# Reading the interface between a minibinder and VapC

The binder covers a surface of the bacterial ribonuclease VapC where helices bring together leucine, phenylalanine and tryptophan side chains. A loop bearing lysine and arginine borders this patch, and other polar and charged residues line its rim.

Target sequence: MNDLPDINVWLALVDKRHVHHAAAAHYWFDTSVRSRAFCRITANGFLRLSSNANVLPNPLSPHEAWITYRQFLLLPIIRWLPEPPTLDDSYCALTCAPGFFHRLWTDAYLAAFAISGQCRLVSFDGDFNRFAGLDFLHLSGPPP

Starting sequence of the 85-residue minibinder: GYSEEDRKEIKEIAKESIKFFEEQLGDDFNLDPNETSKTQQYGFLLLLQSWVYYSLPEELKAKFNEKGRKQIEEVAEEAIEEFLQ

The predicted pose of the binder on its target:
Amino acid sequence: MNDLPDINVWLALVDKRHVHHAAAAHYWFDTSVRSRAFCRITANGFLRLSSNANVLPNPLSPHEAWITYRQFLLLPIIRWLPEPPTLDDSYCALTCAPGFFHRLWTDAYLAAFAISGQCRLVSFDGDFNRFAGLDFLHLSGPPP
Amino acid sequence: GYSEEDRKEIKEIAKESIKFFEEQLGDDFNLDPNETSKTQQYGFLLLLQSWVYYSLPEELKAKFNEKGRKQIEEVAEEAIEEFLQ
Repeated sequence: MNDLPDINVWLALVDKRHVHHAAAAHYWFDTSVRSRAFCRITANGFLRLSSNANVLPNPLSPHEAWITYRQFLLLPIIRWLPEPPTLDDSYCALTCAPGFFHRLWTDAYLAAFAISGQCRLVSFDGDFNRFAGLDFLHLSGPPP
Repeated sequence: GYSEEDRKEIKEIAKESIKFFEEQLGDDFNLDPNETSKTQQYGFLLLLQSWVYYSLPEELKAKFNEKGRKQIEEVAEEAIEEFLQ
């Protein structure tokens, strides 16, 4: 089974001063996890946000962001996952459920990707607990 | 944690891994701290730590814990410094 880390996990991992860095590193080096995956949405989010000075105090240039992303892909524990062909079934089910509202579209997409792709979603955002059928690892804040 | 003998083995793996990344990345390979951002420098250190960990023999993987992770980071930093000399 592949883990699918949310963009916030990747950003916390690469930025040593991030408030969640210790938790992201602990997750990253967890020997029980067999693989961590990028998909198109999380890869694009990483490139965009790691190069944003409002997100990282020492942002990567766009070229450096591409280098860092490609370096991750050299690791044997990193996978790249194409969009699952059944994604829309899960996506429709999540977005048509009671309590859904328009600001959840992006989160629902990623949840639907994980459900239809049989991945475990990994994120610091506890709001993913709302999505039925999602295998979700909620990373808590920094260790004590 | 890792013994002095363990650390020597880890350092050799780190040195070999740096050469591997030099070969794989070609013109994109640059460890010069005067030509790279701090985030990219740390990104490579993280990559190197990760690669070293997953290249360890099973006996050394079994000893891995938070202290061991810090020791691998220290050894990886040393390997980078030696490469740059």

All structures and binding changes described here are computational predictions rather than laboratory observations.

Binder helix 2 lies across the patch, with further contacts from helices 1 and 4 and the loops. Substitutions are always in the binder. Each variant is built from, and compared with, the best design so far, called the parent sequence.

## Helix 2 and the loop before it

The first variant combines T39I and L46P in helix 2. Binder T39 hydrogen-bonds to the backbone of target N58 and touches target L60, while binder L46 nestles among target L13, F29 and F72. This variant is predicted to bind far worse, and no reliable bound arrangement emerges. Proline probably disrupts the helix, and isoleucine cannot make threonine's side-chain hydrogen bond, but their effects cannot be separated.

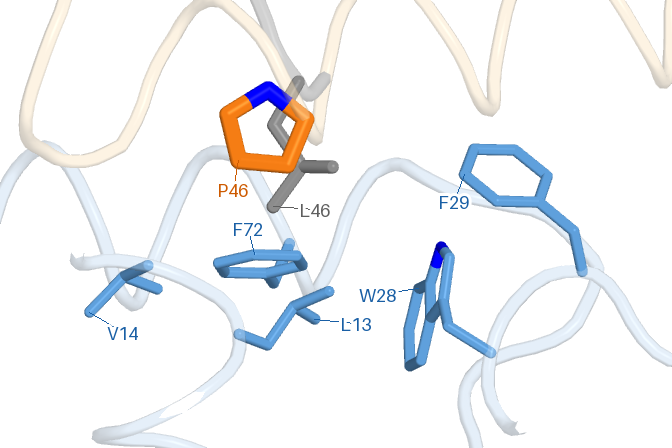
L46P beside target L13, W28, F29 and F72, with the old side chain gray, the new one orange and target residues blue. The close-ups each come from a single predicted structure, whose polar contacts are dashed; the description keeps to bonds found in a majority of the models.

Y42E replaces a tyrosine that rests against target K16 and H21 and hydrogen-bonds to the histidine. In silico, it should leave affinity about the same, so the parent sequence stays. Glutamate keeps the K16 contact and forms a salt bridge with target R17, which plausibly offsets the loss of H21.

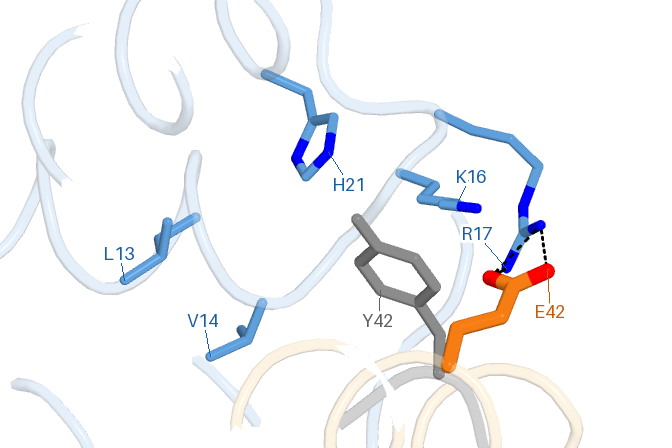
Y42E with target K16, R17 and H21.

T36H and Q40V change a loop residue that grazes target E64 and a helix 2 residue that leans on it. With this pair, the binder is expected to hold the target less firmly. Both new side chains keep those contacts, so the contacts do not explain the loss.

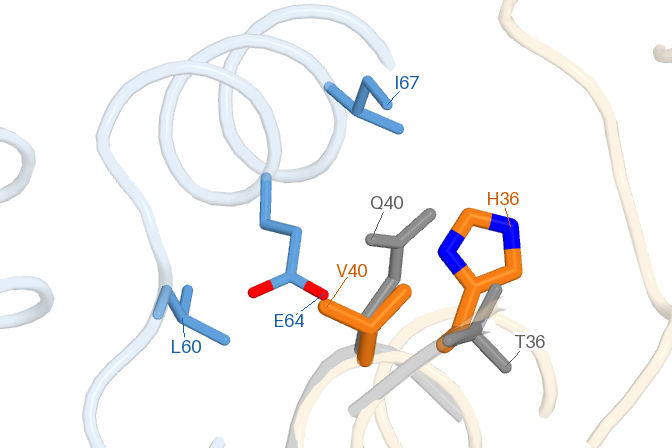
T36H and Q40V near target L60, E64 and I67.

L46K changes only the leucine seated among target L13, F29 and F72. The predicted consequence is greatly weakened binding. Lysine merely brushes target L13, H21 and F29, and the salt bridge from binder E73 to target K16 disappears. Burying a charge means stripping away its water, a cost this hydrophobic site probably cannot repay.

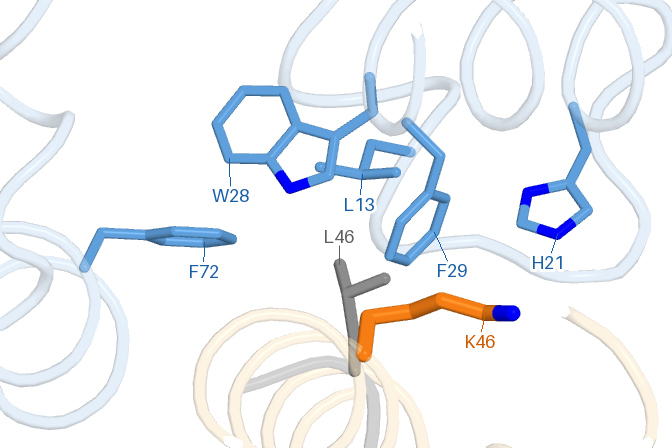
L46K with target L13, H21, F29 and F72.

Q40E alters the glutamine lying against target E64. Compared with the parent sequence, it is predicted to reduce affinity. The contact persists, but now brings two negative charges together, and they likely repel. Repulsion cannot account for the earlier variant containing neutral valine, which presumably suffers for another reason.

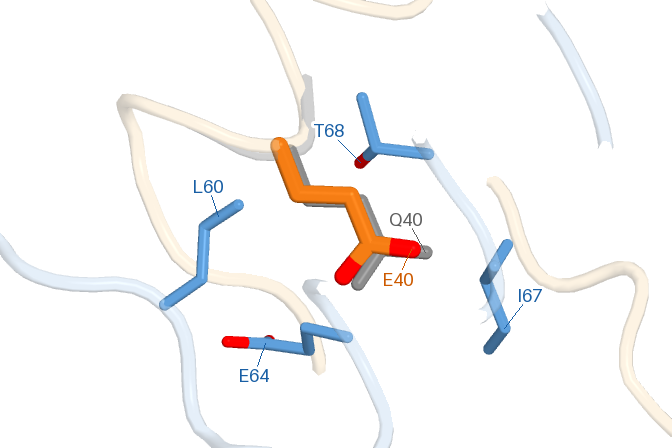
Q40E beside target L60, E64, I67 and T68.

## Around target W28 and the K16 loop

F44P and Y54F both fall in helix 2, where F44 just reaches target Q71 and Y54 rests on target I77. Computed binding is diminished in this mutant. Both contacts survive, but binder S37 loses its backbone hydrogen bond to target E64, and binder Y42 lets go of target H21. Distortion of the helix by proline could explain these remote losses, although removing the tyrosine hydroxyl may also matter.

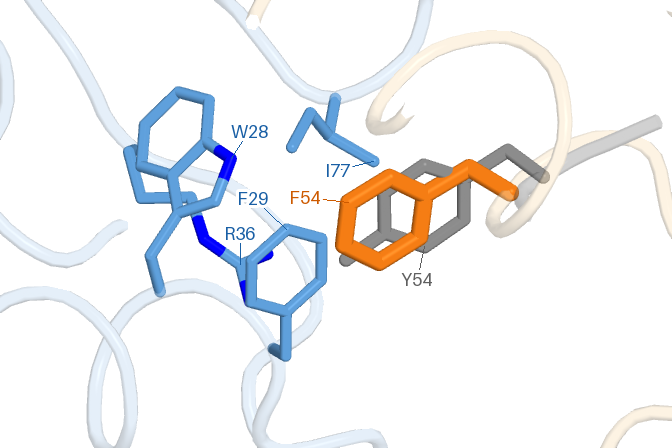
Y54F with target W28, F29, R36 and I77.

The next variant pairs S50N with E73R. Binder S50 hydrogen-bonds to target W28 and touches target L75, while binder E73, in helix 4, forms the salt bridge with target K16. The modelled variant binds worse. Asparagine contacts target W28, L75 and I77 without the hydrogen bond, and arginine finds no stable partner. Either missing polar interaction could contribute.

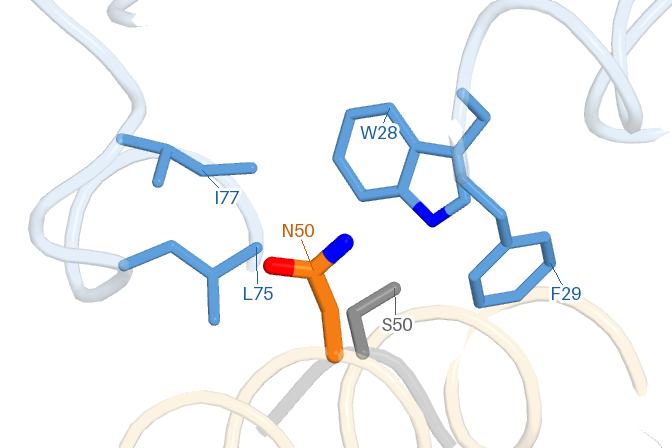
S50N among target W28, L75 and I77.

E73K changes the partner of target K16 on its own. In silico, it should lower affinity. Lysine makes no lasting target contact, and binder L46 and F64 lose touch with target F72 and F29, respectively, as in the preceding variant. Together, the results suggest that target K16 favors an opposite charge here.

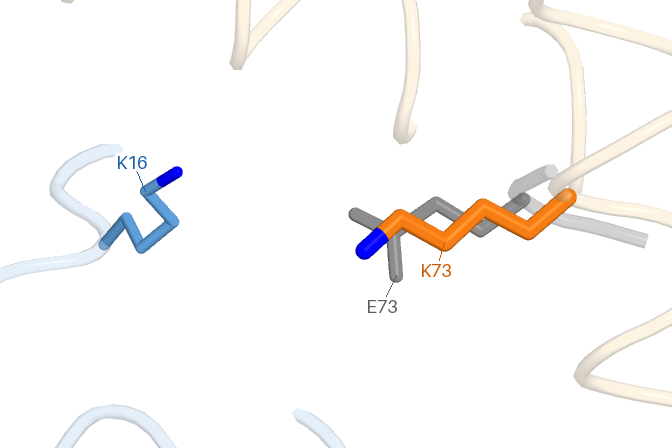
E73K and target K16.

Y42D and W51V replace two aromatic residues of helix 2, the tyrosine against target K16 and H21 and the tryptophan against target L75 and P76. With both, the binder is predicted to hold the target more firmly, and this variant replaces the starting design as the parent sequence.

Aspartate touches target K16 and forms a salt bridge with target R17, while valine retains only target L75. Elsewhere, binder F21, Q24 and L47 gain contacts with target Q71, L74 and F72, respectively, and binder L46 loses its contact with F72. Because Y42E makes the same bridge and the same shifts without benefit, these alone are an insufficient explanation. The shorter acid, the smaller residue at 51, or both may fit better.

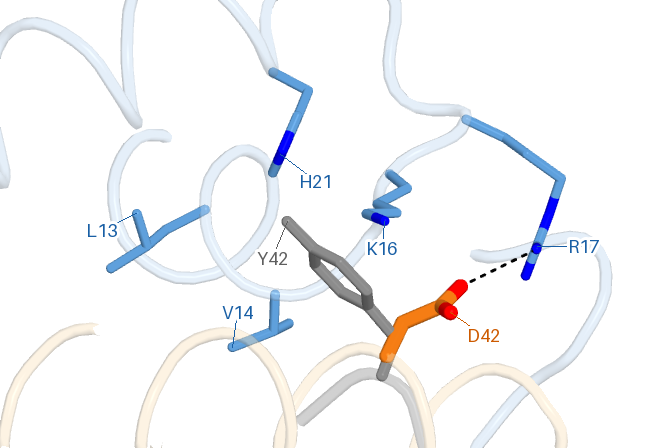
Y42D with target K16, R17 and H21.

## Target L74, L75 and their neighbors

F20R replaces a helix 1 phenylalanine that lies on target L74. The computed consequence is weakened binding. Arginine has no persistent contact with the target, suggesting that the ring provides useful nonpolar cover for the leucine.

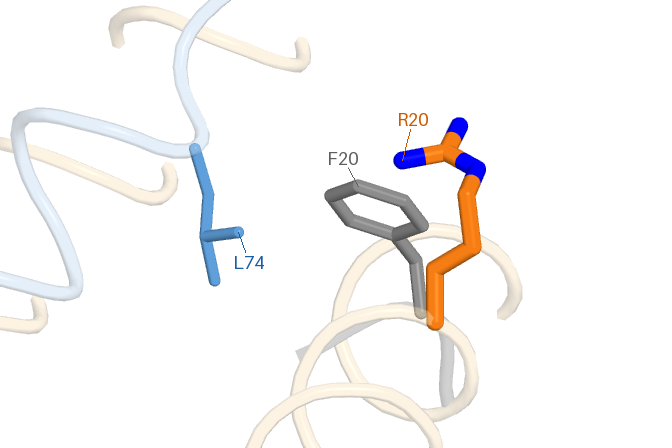
F20R and target L74.

S50T adds a methyl group to the serine that hydrogen-bonds to target W28 and touches target L75. Relative to the parent sequence, it is predicted to enhance affinity, and it is carried forward. Threonine keeps the hydrogen bond while fitting against target W28, L75 and I77. Asparagine reaches the same residues without that bond, so the advantage probably lies in combining the hydroxyl with extra packing.

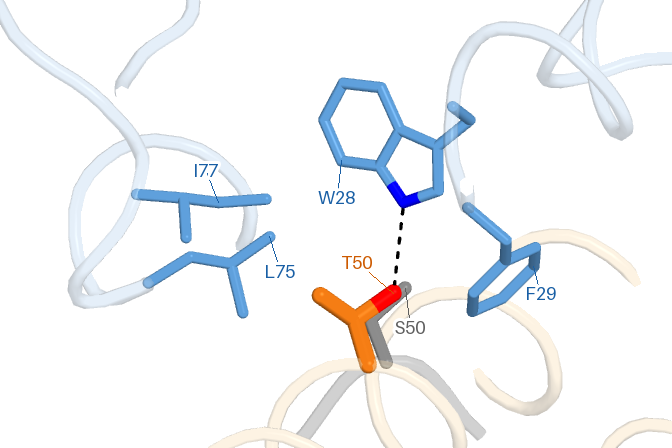
S50T among target W28, L75 and I77.

Q24R changes another helix 1 residue in contact with target L74. Predicted binding is roughly preserved in this mutant, and the parent sequence keeps glutamine. Arginine still lies against the leucine, perhaps because both side chains offer a nonpolar stem. The bridge between binder D42 and target R17 is lost, another reason not to overrate it.

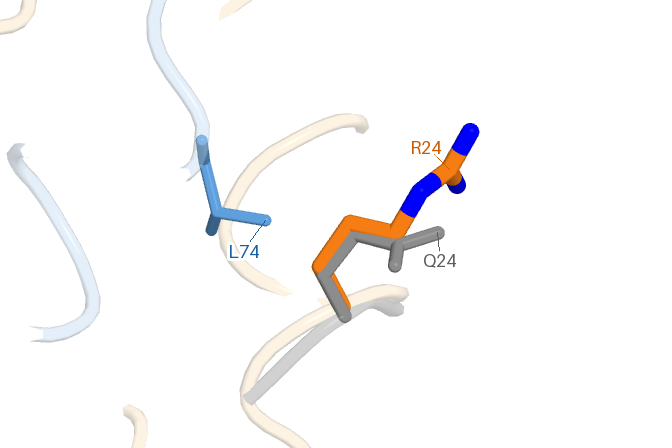
Q24R and target L74.

## The hydrophobic patch and its borders

L46M alters the leucine that now contacts target L13 and F29. The L46M variant is expected to bind worse. Methionine touches the same residues, so the contacts offer no explanation. Its flexible, unbranched chain may fill the site less snugly, which would mean that shape matters here as well as hydrophobicity.

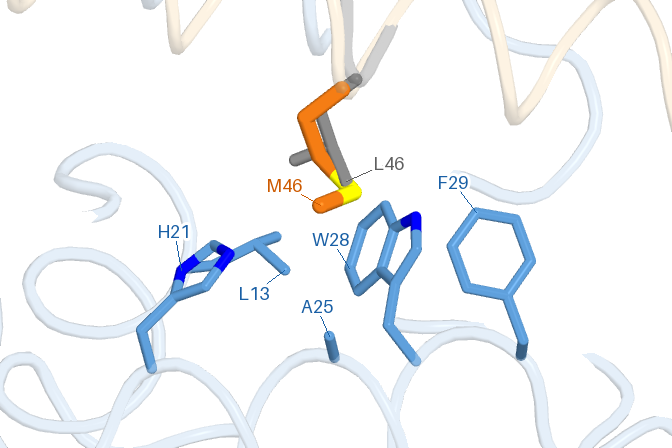
L46M with target L13, W28 and F29.

L25Y comes with Q49K. Binder L25, in helix 1, sits against target R70, Q71 and L74, and binder Q49, in helix 2, against target F29. In silico, the pair should lower affinity sharply. Both new residues keep those contacts, and tyrosine adds hydrogen bonds to the backbone of target R70 and Q71. However, binder F20 leaves target L74, binder D28 loses a salt bridge with target R70, and binder D42 approaches the like-charged target D15. The bulky ring may displace helix 1, or lysine may be poorly tolerated beside the hydrophobic patch.

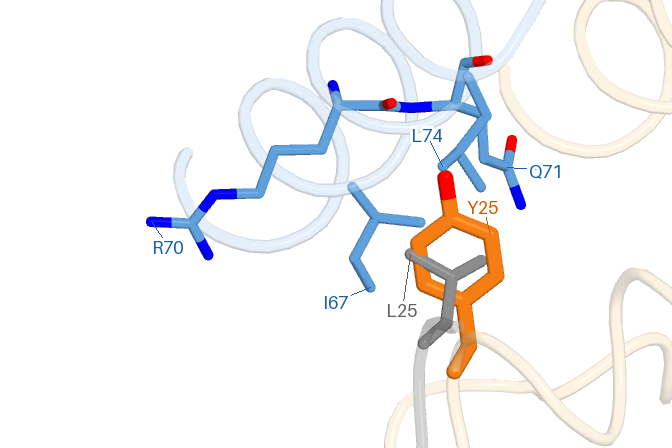
L25Y beside target I67, R70, Q71 and L74.

L47I moves the branch point of a helix 2 side chain touching target Q71, F72 and L75. Compared with the parent sequence, it is predicted to enhance affinity, and it is retained. Isoleucine has the same partners, but binder F44 now settles on target Q71 and binder L46 on target W28 and F72, while binder L25 loses target R70. The gain plausibly comes from better seating of the neighbors in helix 2.

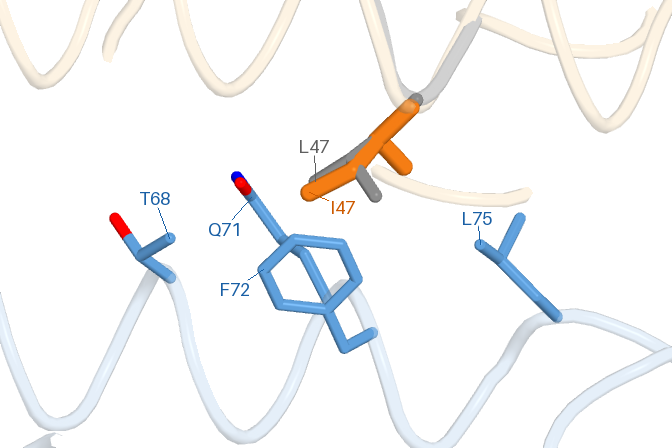
L47I with target T68, Q71, F72 and L75.

D42L and E73M replace two acids. Binder D42 touches target K16 and pairs with target R17, though near target D15, and binder E73 pairs with target K16. The predicted consequence is weakened binding. Leucine only skims K16, and methionine has no settled contact. Losing the salt bridges is a likely cause, although the change at 73 might suffice alone.

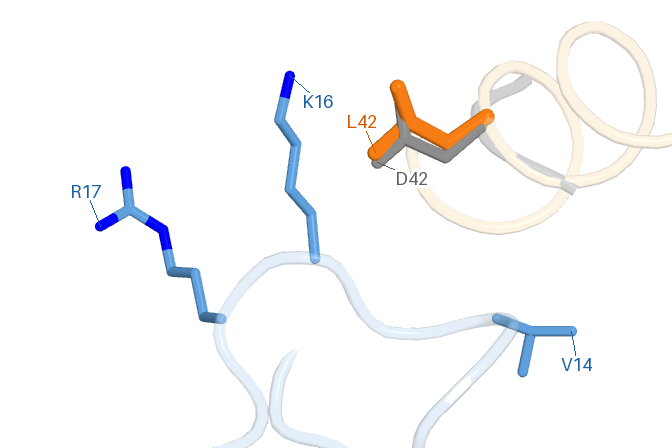
D42L near target V14, K16 and R17.

## The interface as a whole

The best design carries Y42D, L47I, S50T and W51V. It is predicted to bind far better than the starting design, with a confidently modelled interface.

Final sequence: GYSEEDRKEIKEIAKESIKFFEEQLGDDFNLDPNETSKTQQDGFLLILQTVVYYSLPEELKAKFNEKGRKQIEEVAEEAIEEFLQ

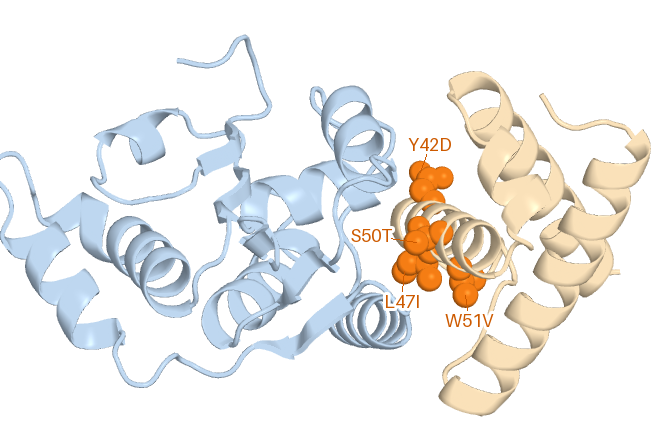
The final complex, with the target pale blue, the binder pale orange and side chains that differ from the start as orange spheres.

The predictions favor a binder whose helix 2 fits the hydrophobic patch closely: leucine at 46 against target L13, W28, F29 and F72, isoleucine at 47 against target Q71, F72 and L75, and threonine at 50 to combine packing with a hydrogen bond to target W28. On helix 1, they favor phenylalanine at 20 over target L74, while position 24 accepts glutamine or arginine.

At the rim, they favor glutamate at binder position 73 facing target K16 and neutral glutamine at 40 beside target E64. Aspartate at 42 and valine at 51 are supported only as a pair.

They disfavor lysine or methionine at 46, positive charge at 20 or 73, and negative charge at 40. Proline within helix 2 and the combination of tyrosine at 25 with lysine at 49 also look best avoided, although that evidence comes only from paired substitutions.